The target is a DUF4351 domain-containing protein from Nocardia; the sequence used here may be only one domain of it.

Target sequence: MNFSAEVCPFEEADEYRAEGHAQGRIIQAAQNVLTVLTSRRLELSAQQREQLAACTDLDQLEAWLLQAVTATSADELFG

The binder is a small helical protein of 66 residues.

Starting binder: MSEEERKAEAKATAERLKEQQQEVIESALRRLAGGDDDDADDLLESINQARSLIKRLEKLIKELSA

Two binder helices lie against a mostly helical target surface. On helix 1, A10 and T13 rest on the target's V69, L17 reaches V36 and L65, R6 touches T72, and E9 forms a salt bridge with R40. On helix 2, L53, L57 and L60 cover the greasy strip of L65, L66 and V69. Polar contacts surround this core: D39 hydrogen-bonds to H21, D42 pairs with R25 and touches H21, E45 lies against R25, and R56 pairs with E62 while resting on L66.

Every structure and every outcome below is a computer prediction; none has been measured in the laboratory. Each trial is compared with the baseline, the best design so far.

Trial 1: positions 60 and 64

The substitutions are L to M at position 60 and L to F at position 64, both on helix 2. In the baseline, L60 packs against the target's V69, while L64 only grazes T70. The double variant is a poorer predicted binder, so the starting design remains the baseline. M60 keeps the V69 contact and F64 gains a fuller one with T70. The contacts therefore do not explain the loss, and the two changes cannot be separated.

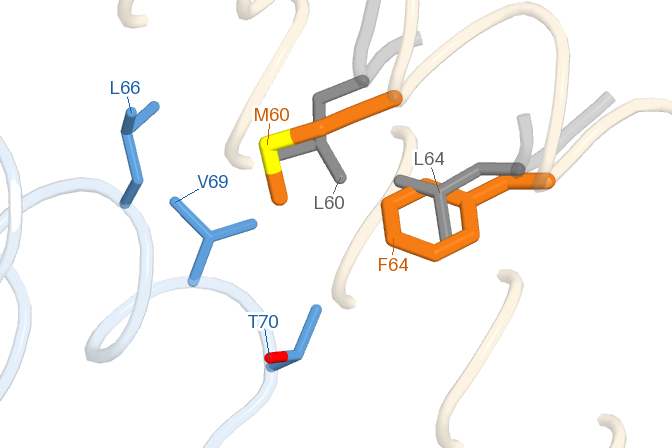
L to M at position 60 and L to F at position 64, near target residues L66, V69 and T70; the old side chains are gray, the new ones orange and the target's residues blue. In every panel, a dashed line is a polar contact in that particular model; the discussion ignores those that don't recur across predictions.

Trial 2: positions 49 and 53

Helix 2 now takes Q to Y at position 49 and L to M at position 53. Q49 has only light contact with the target's R25 and L58; L53 packs on L65. By the model, this pair is less likely to bind, and neither substitution is kept. Y49 lies on L58, and M53 touches E62 as well as L65. More contact does not bring a better prediction here, and the contacts do not show why.

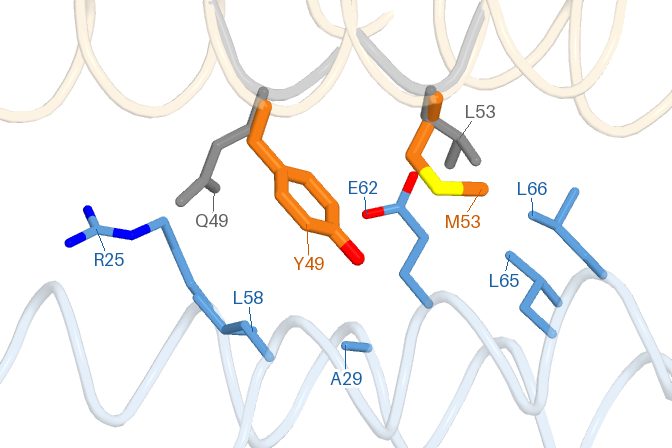
Q to Y at position 49 and L to M at position 53, with target residues R25, A29, L58, E62, L65 and L66.

Trial 3: position 53

Here L to H at position 53 stands alone, replacing the leucine that packs on the target's L65. The variant is predicted to bind far more weakly, and L53 stays. The model offers no dependable placement for the complex, so no new contacts can be read. A likely reason is polarity: histidine is a poor substitute for leucine beside a greasy residue.

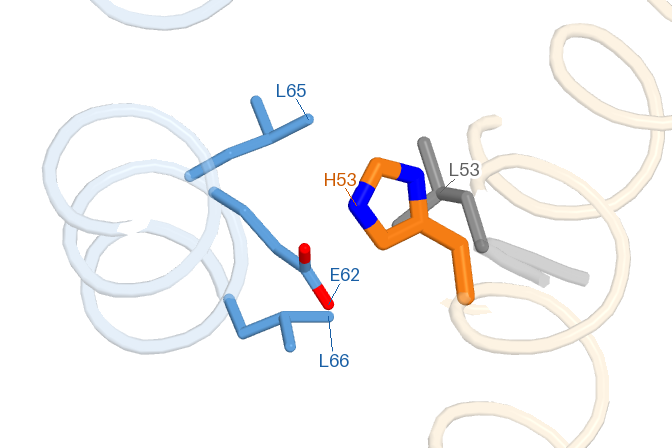
L to H at position 53, with target residues E62, L65 and L66.

Trial 4: positions 9 and 45

One substitution falls on each helix: E to Y at position 9 and E to W at position 45. E9 forms a salt bridge with the target's R40, and E45 lies against R25. The result is a far poorer predicted binder, and the baseline is unchanged. Y9 covers R40 and its side chain hydrogen-bonds to the backbone of S39; W45 still touches R25. Both changes remove a negative charge near a target arginine, which may contribute, though the trial cannot say which one matters more.

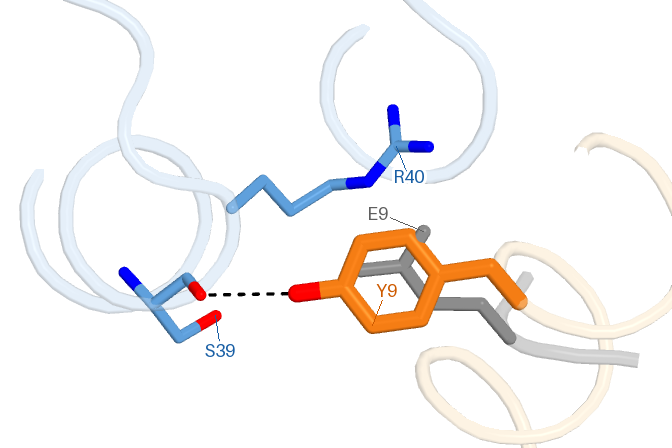
E to Y at position 9, with target residues S39 and R40.

Trial 5: position 36

In the loop between the helices, D to E at position 36 lengthens an acidic side chain that has no steady contact with the target. The prediction is essentially unchanged, and D36 is retained. E36 finds no steady partner either. Because the charge is the same and neither side chain engages the target, a flat result is unsurprising.

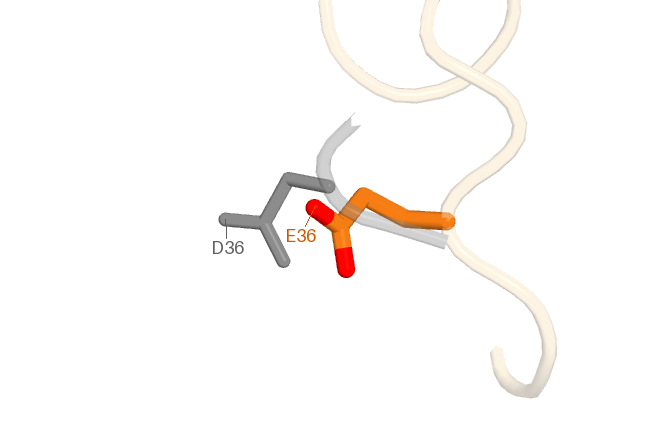
D to E at position 36, with no target residue close enough to be drawn.

Trial 6: position 49

Position 49 returns with Q to R. In the baseline, Q49 touches the target's R25 and L58 only lightly. The variant is a better predicted binder, so R49 is carried forward into a new baseline. R49 packs on L58 and forms salt bridges with D59 and E62, while E45 loses its contact with R25, L53 its contact with L65, and R56 its salt bridge with E62. The likely gain is charge pairing: a positive side chain now meets two target acids.

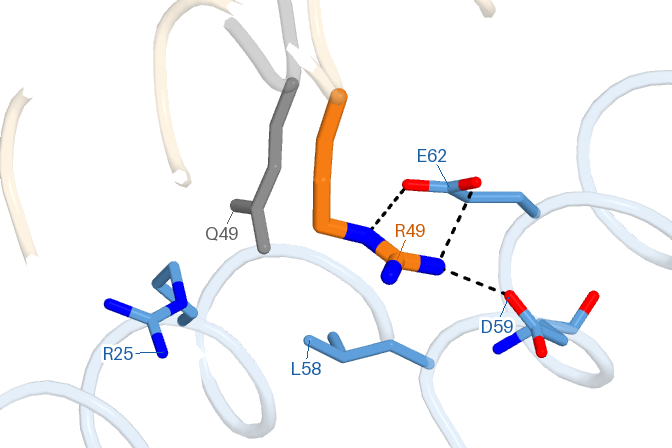
Q to R at position 49, with target residues R25, L58, D59 and E62.

Trial 7: positions 17 and 37

The next pair is L to R at position 17 and D to E at position 37. L17, on helix 1, packs between the target's V36 and L65; D37, at the start of helix 2, has no steady contact. By the model, this variant is far less likely to bind, and both original residues stay. No trustworthy arrangement emerges for either new side chain. The probable problem is a charge placed in a greasy pocket at position 17, although D37E is not tested separately.

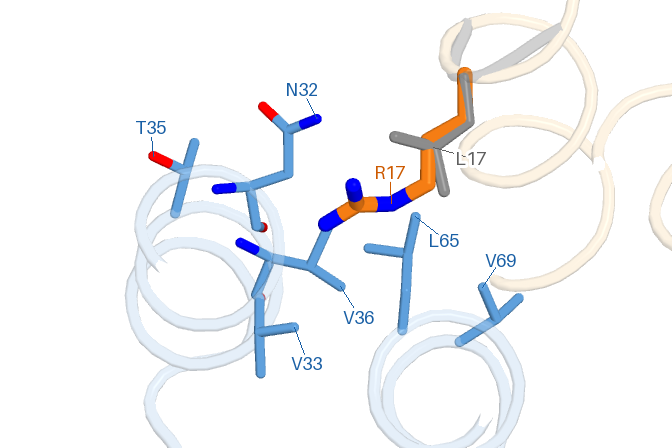
L to R at position 17, laid onto the earlier design's pose, with target residues N32, V33, T35, V36, L65 and V69.

Trial 8: positions 14 and 49

A to I at position 14 enlarges a helix 1 residue that lightly touches the target's V69. With it comes R to M at position 49, replacing the arginine that packs on L58 and pairs with D59 and E62. Together they are predicted to bind far more weakly, and the baseline holds. I14 packs on V69 and M49 on R25 and L58, but the salt bridges at position 49 are gone. That lost charge pairing may be part of the cost; the share owed to I14 is unclear from this trial alone.

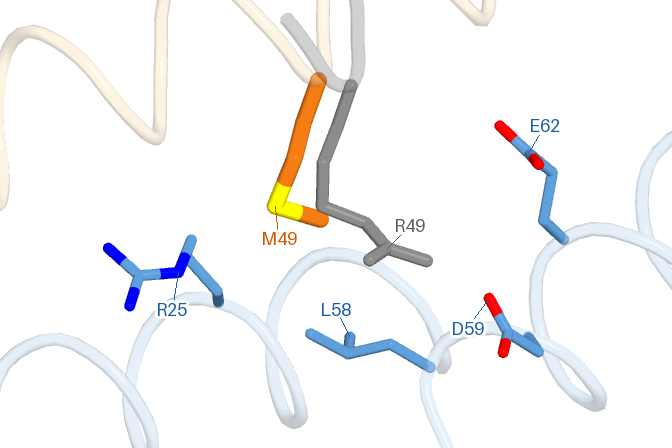
R to M at position 49, with target residues R25, L58, D59 and E62.

Trial 9: position 49

R to M at position 49 is now made alone, against the same baseline, with its R49 contacts to L58, D59 and E62. It is a poorer predicted binder, and R49 stays. M49 again touches R25 and L58 without pairing with the acids, even though E9 regains R40 and R56 regains E62. Loss of positive charge is the likely reason. Since the drop is smaller than in the preceding trial, A14I appears to do further harm when M49 is present.

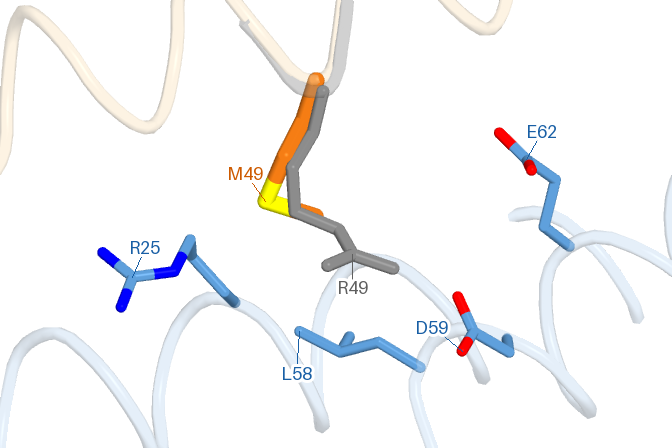
R to M at position 49 as a single substitution, with target residues R25, L58, D59 and E62.

Trial 10: position 56

R to K at position 56 exchanges one positive side chain for another on helix 2. R56 packs on the target's L66 in the baseline. The variant ranks about level, and R56 is kept. K56 still covers L66 and adds a salt bridge with E62. Conserved charge plausibly explains the tolerance, but the added bridge brings no visible predicted benefit.

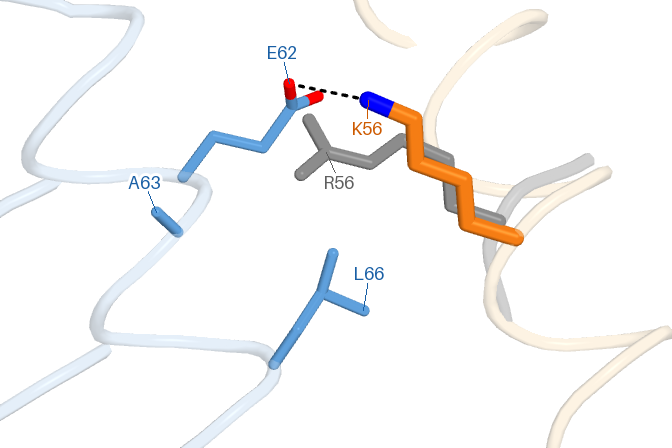
R to K at position 56, with target residues E62, A63 and L66.

Trial 11: positions 49 and 56

Both arginines become neutral: R to Q at position 49 and R to Q at position 56. The first holds L58, D59 and E62 on the target; the second packs on L66. This is a far poorer predicted binder, and neither substitution advances. The binder settles in a different pose, with Q49 only brushing Q28, Q31 and N32 and Q56 resting on L65. Losing two positive charges near target acids may weaken the original arrangement, but their separate effects remain unknown.

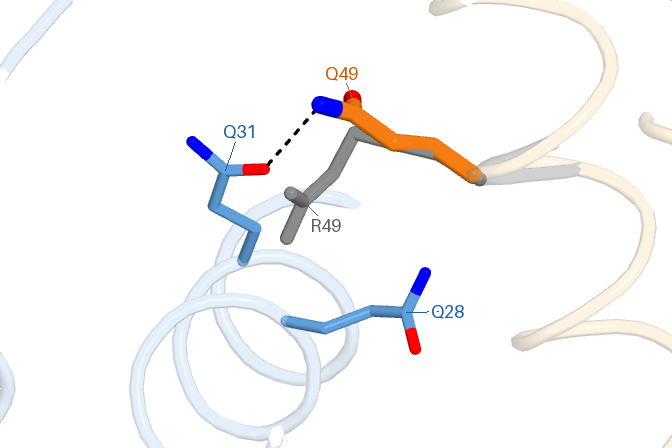
R to Q at position 49, with the old binder laid onto the new pose and target residues Q28 and Q31.

Trial 12: position 49

R to F at position 49 asks whether an aromatic ring can replace the arginine that packs on the target's L58 and pairs with D59 and E62. The variant is predicted to bind far more weakly, so R49 remains. F49 touches L58 and E62, and R56 recovers its salt bridge with E62. A ring supplies surface but no positive charge, which likely accounts for at least part of the drop.

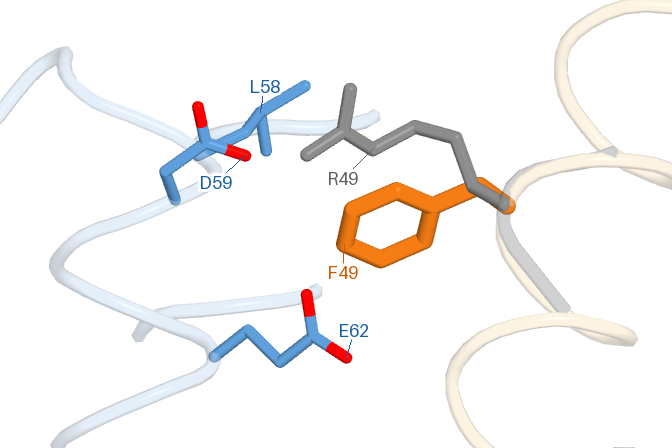
R to F at position 49, with target residues L58, D59 and E62.

Trial 13: position 14

A to G at position 14 trims a residue that makes only slight contact with the target's V69. The outcome is about the same, and A14 stays. G14 makes the same slight contact, while E9 pairs with R40 and L64 packs on T70. Little is removed from the interface at this position, which fits the flat prediction.

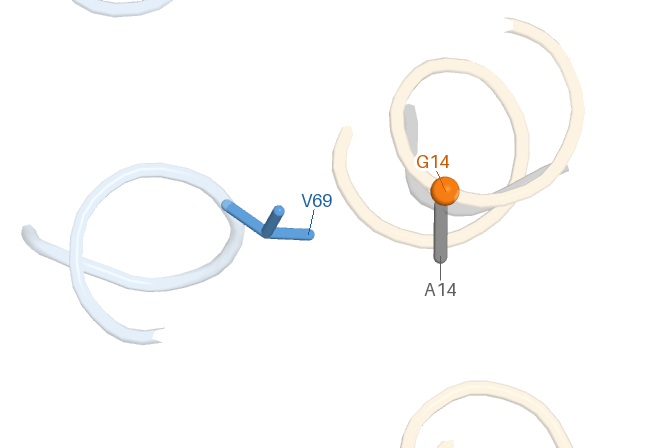
A to G at position 14, with target residue V69.

Trial 14: positions 13 and 39

The substitutions are T to I at position 13 and D to L at position 39. T13 packs on the target's V69 from helix 1; D39 packs on H21 from helix 2. The double variant is more likely to bind, by the model, and both changes enter the new baseline. I13 reaches V36, R40 and V69, and L39 covers R17, A18 and H21. Elsewhere, E9 pairs with R40, D36 with R17, and R31 hydrogen-bonds to H21. Larger nonpolar side chains probably help by covering more surface, but the gain belongs to the pair.

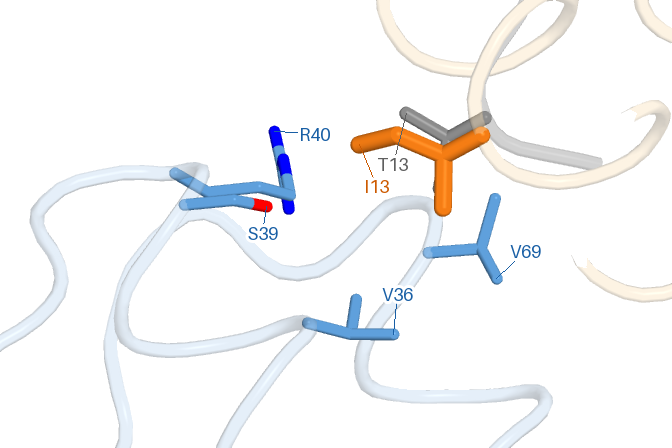
T to I at position 13, with target residues V36, S39, R40 and V69.

Trial 15: position 49

R to F at position 49 is repeated in the new baseline. R49 still packs on the target's L58 and pairs with D59 and E62, though it also sits near the like-charged R25. The variant is a poorer predicted binder, and R49 is retained. F49 touches L58 and E62, and R56 again pairs with E62. Relief from R25 does not appear to repay the lost attraction to the acids.

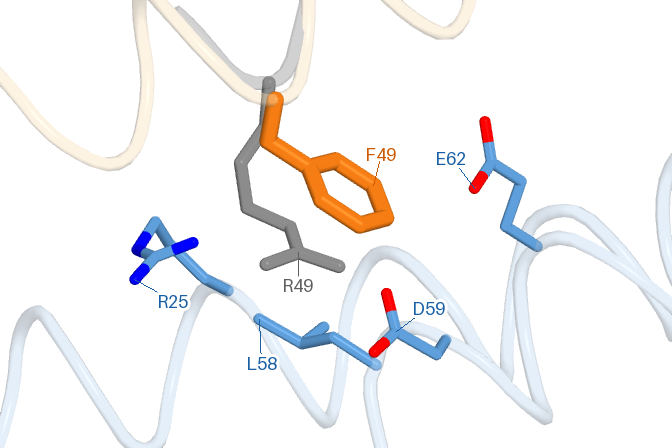
R to F at position 49 in the newer baseline, with target residues R25, L58, D59 and E62.

Trial 16: positions 10 and 27

Helix 1 receives A to N at position 10 and S to D at position 27. A10 packs on the target's V69; S27 has no steady contact. The prediction barely moves, and the baseline keeps A10 and S27. N10 still packs on V69 and adds hydrogen bonds to R40 and to the backbone of V69, while D27 stays unengaged. E9 loses its bridge to R40 and Q20 its hydrogen bond to N32, so gains and losses may offset each other.

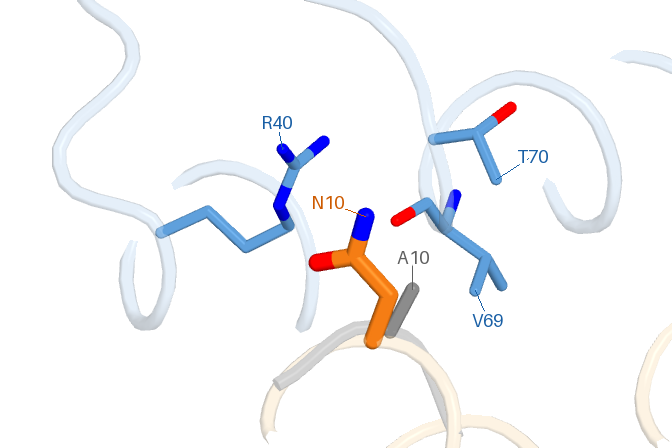
A to N at position 10, with target residues R40, V69 and T70.

Trial 17: position 20

Q to M at position 20 replaces a polar helix 1 side chain that hydrogen-bonds to the target's N32. The two designs are predicted to bind about equally well, and Q20 stays. M20 only skims N32, while D38 gains contact with R17 and L53 with E62. The hydrogen bond therefore seems to carry little predicted weight on its own.

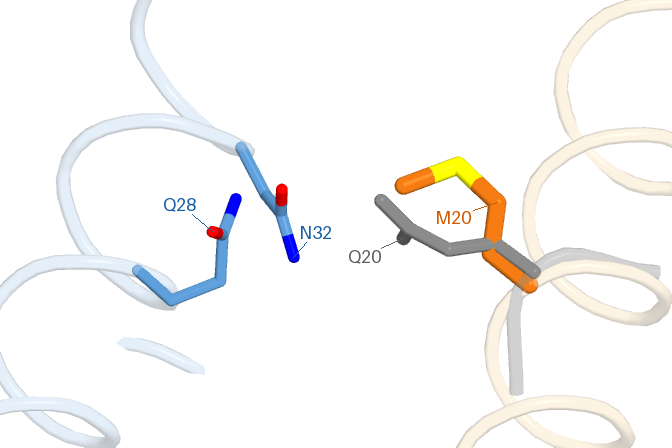
Q to M at position 20, with target residues Q28 and N32.

Trial 18: positions 9 and 45

E to Q at position 9 removes a charge, and E to D at position 45 shortens an acid. E9 pairs with the target's R40; E45 makes only slight contact with R25. No clear change is predicted, and both glutamates remain in the baseline. Q9 lightly touches S39 and R40, while D45 packs on R25 and forms a salt bridge with it. One charge pair may compensate for the other, but the combined test cannot prove that.

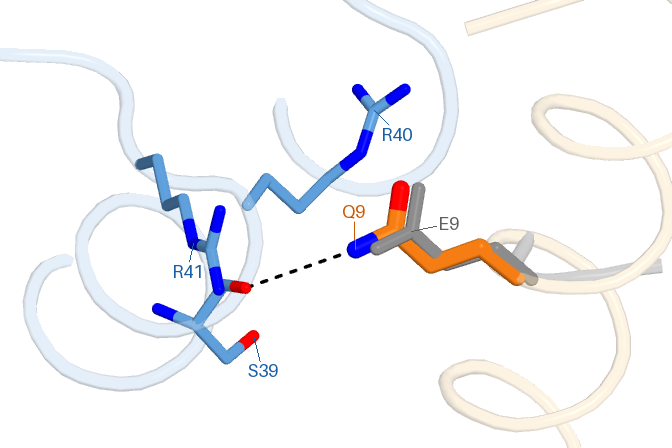
E to Q at position 9, with target residues S39, R40 and R41.

The overall best is the design from Trial 14, carrying Q49R, T13I and D39L. It is a far better predicted binder than the starting design.

Final binder: MSEEERKAEAKAIAERLKEQQQEVIESALRRLAGGDDDLADDLLESINRARSLIKRLEKLIKELSA

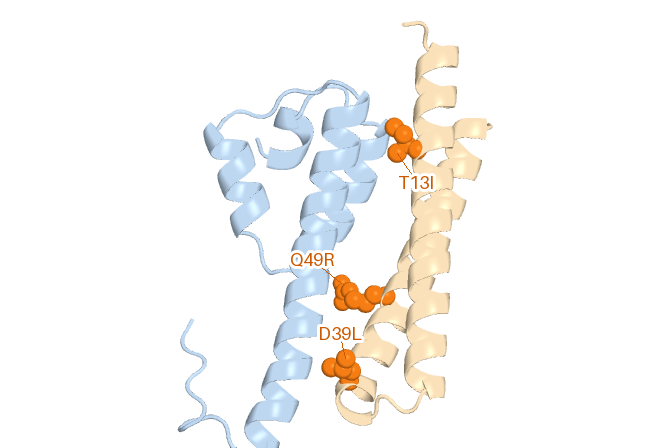
The whole final complex, with the target pale blue, the binder pale orange and the side chains that differ from the start shown as orange spheres.

What this target wants from a binder

The predictions favor a greasy core with charged residues placed to match the target's own charges. From helix 1, I13 and L17 face V36, with L17 also reaching L65 and I13 reaching V69. From helix 2, L53 and L57 rest on L66, and L60 on V69 and T70. Keep leucine at position 53: histidine fares far worse, and methionine does no better in the one pair that includes it. Avoid arginine at position 17, with the caution that it was tried alongside D37E.

Position 49 gives the clearest lesson. Arginine pairs with D59 and E62 and beats glutamine directly; methionine and phenylalanine each fall short when tested alone. Contact with L58 is not enough without positive charge. Position 56 accepts arginine or lysine, while glutamine there has been tried only with R49 also lost.

Near R17 and H21, a nonpolar side chain at position 39 is favored together with I13, though neither has been isolated. Around them, D36 and D38 pair with R17, and D42 with R25, so acids suit this basic edge. Positions 9, 10 and 20 look more forgiving: glutamine at 9 and asparagine at 10 are tolerated in their pairs, and methionine at 20 is tolerated alone. Keep position 14 small, since glycine matches alanine but isoleucine appears harmful alongside M49. Above all, do not count contacts alone: several variants gain them and still rank lower.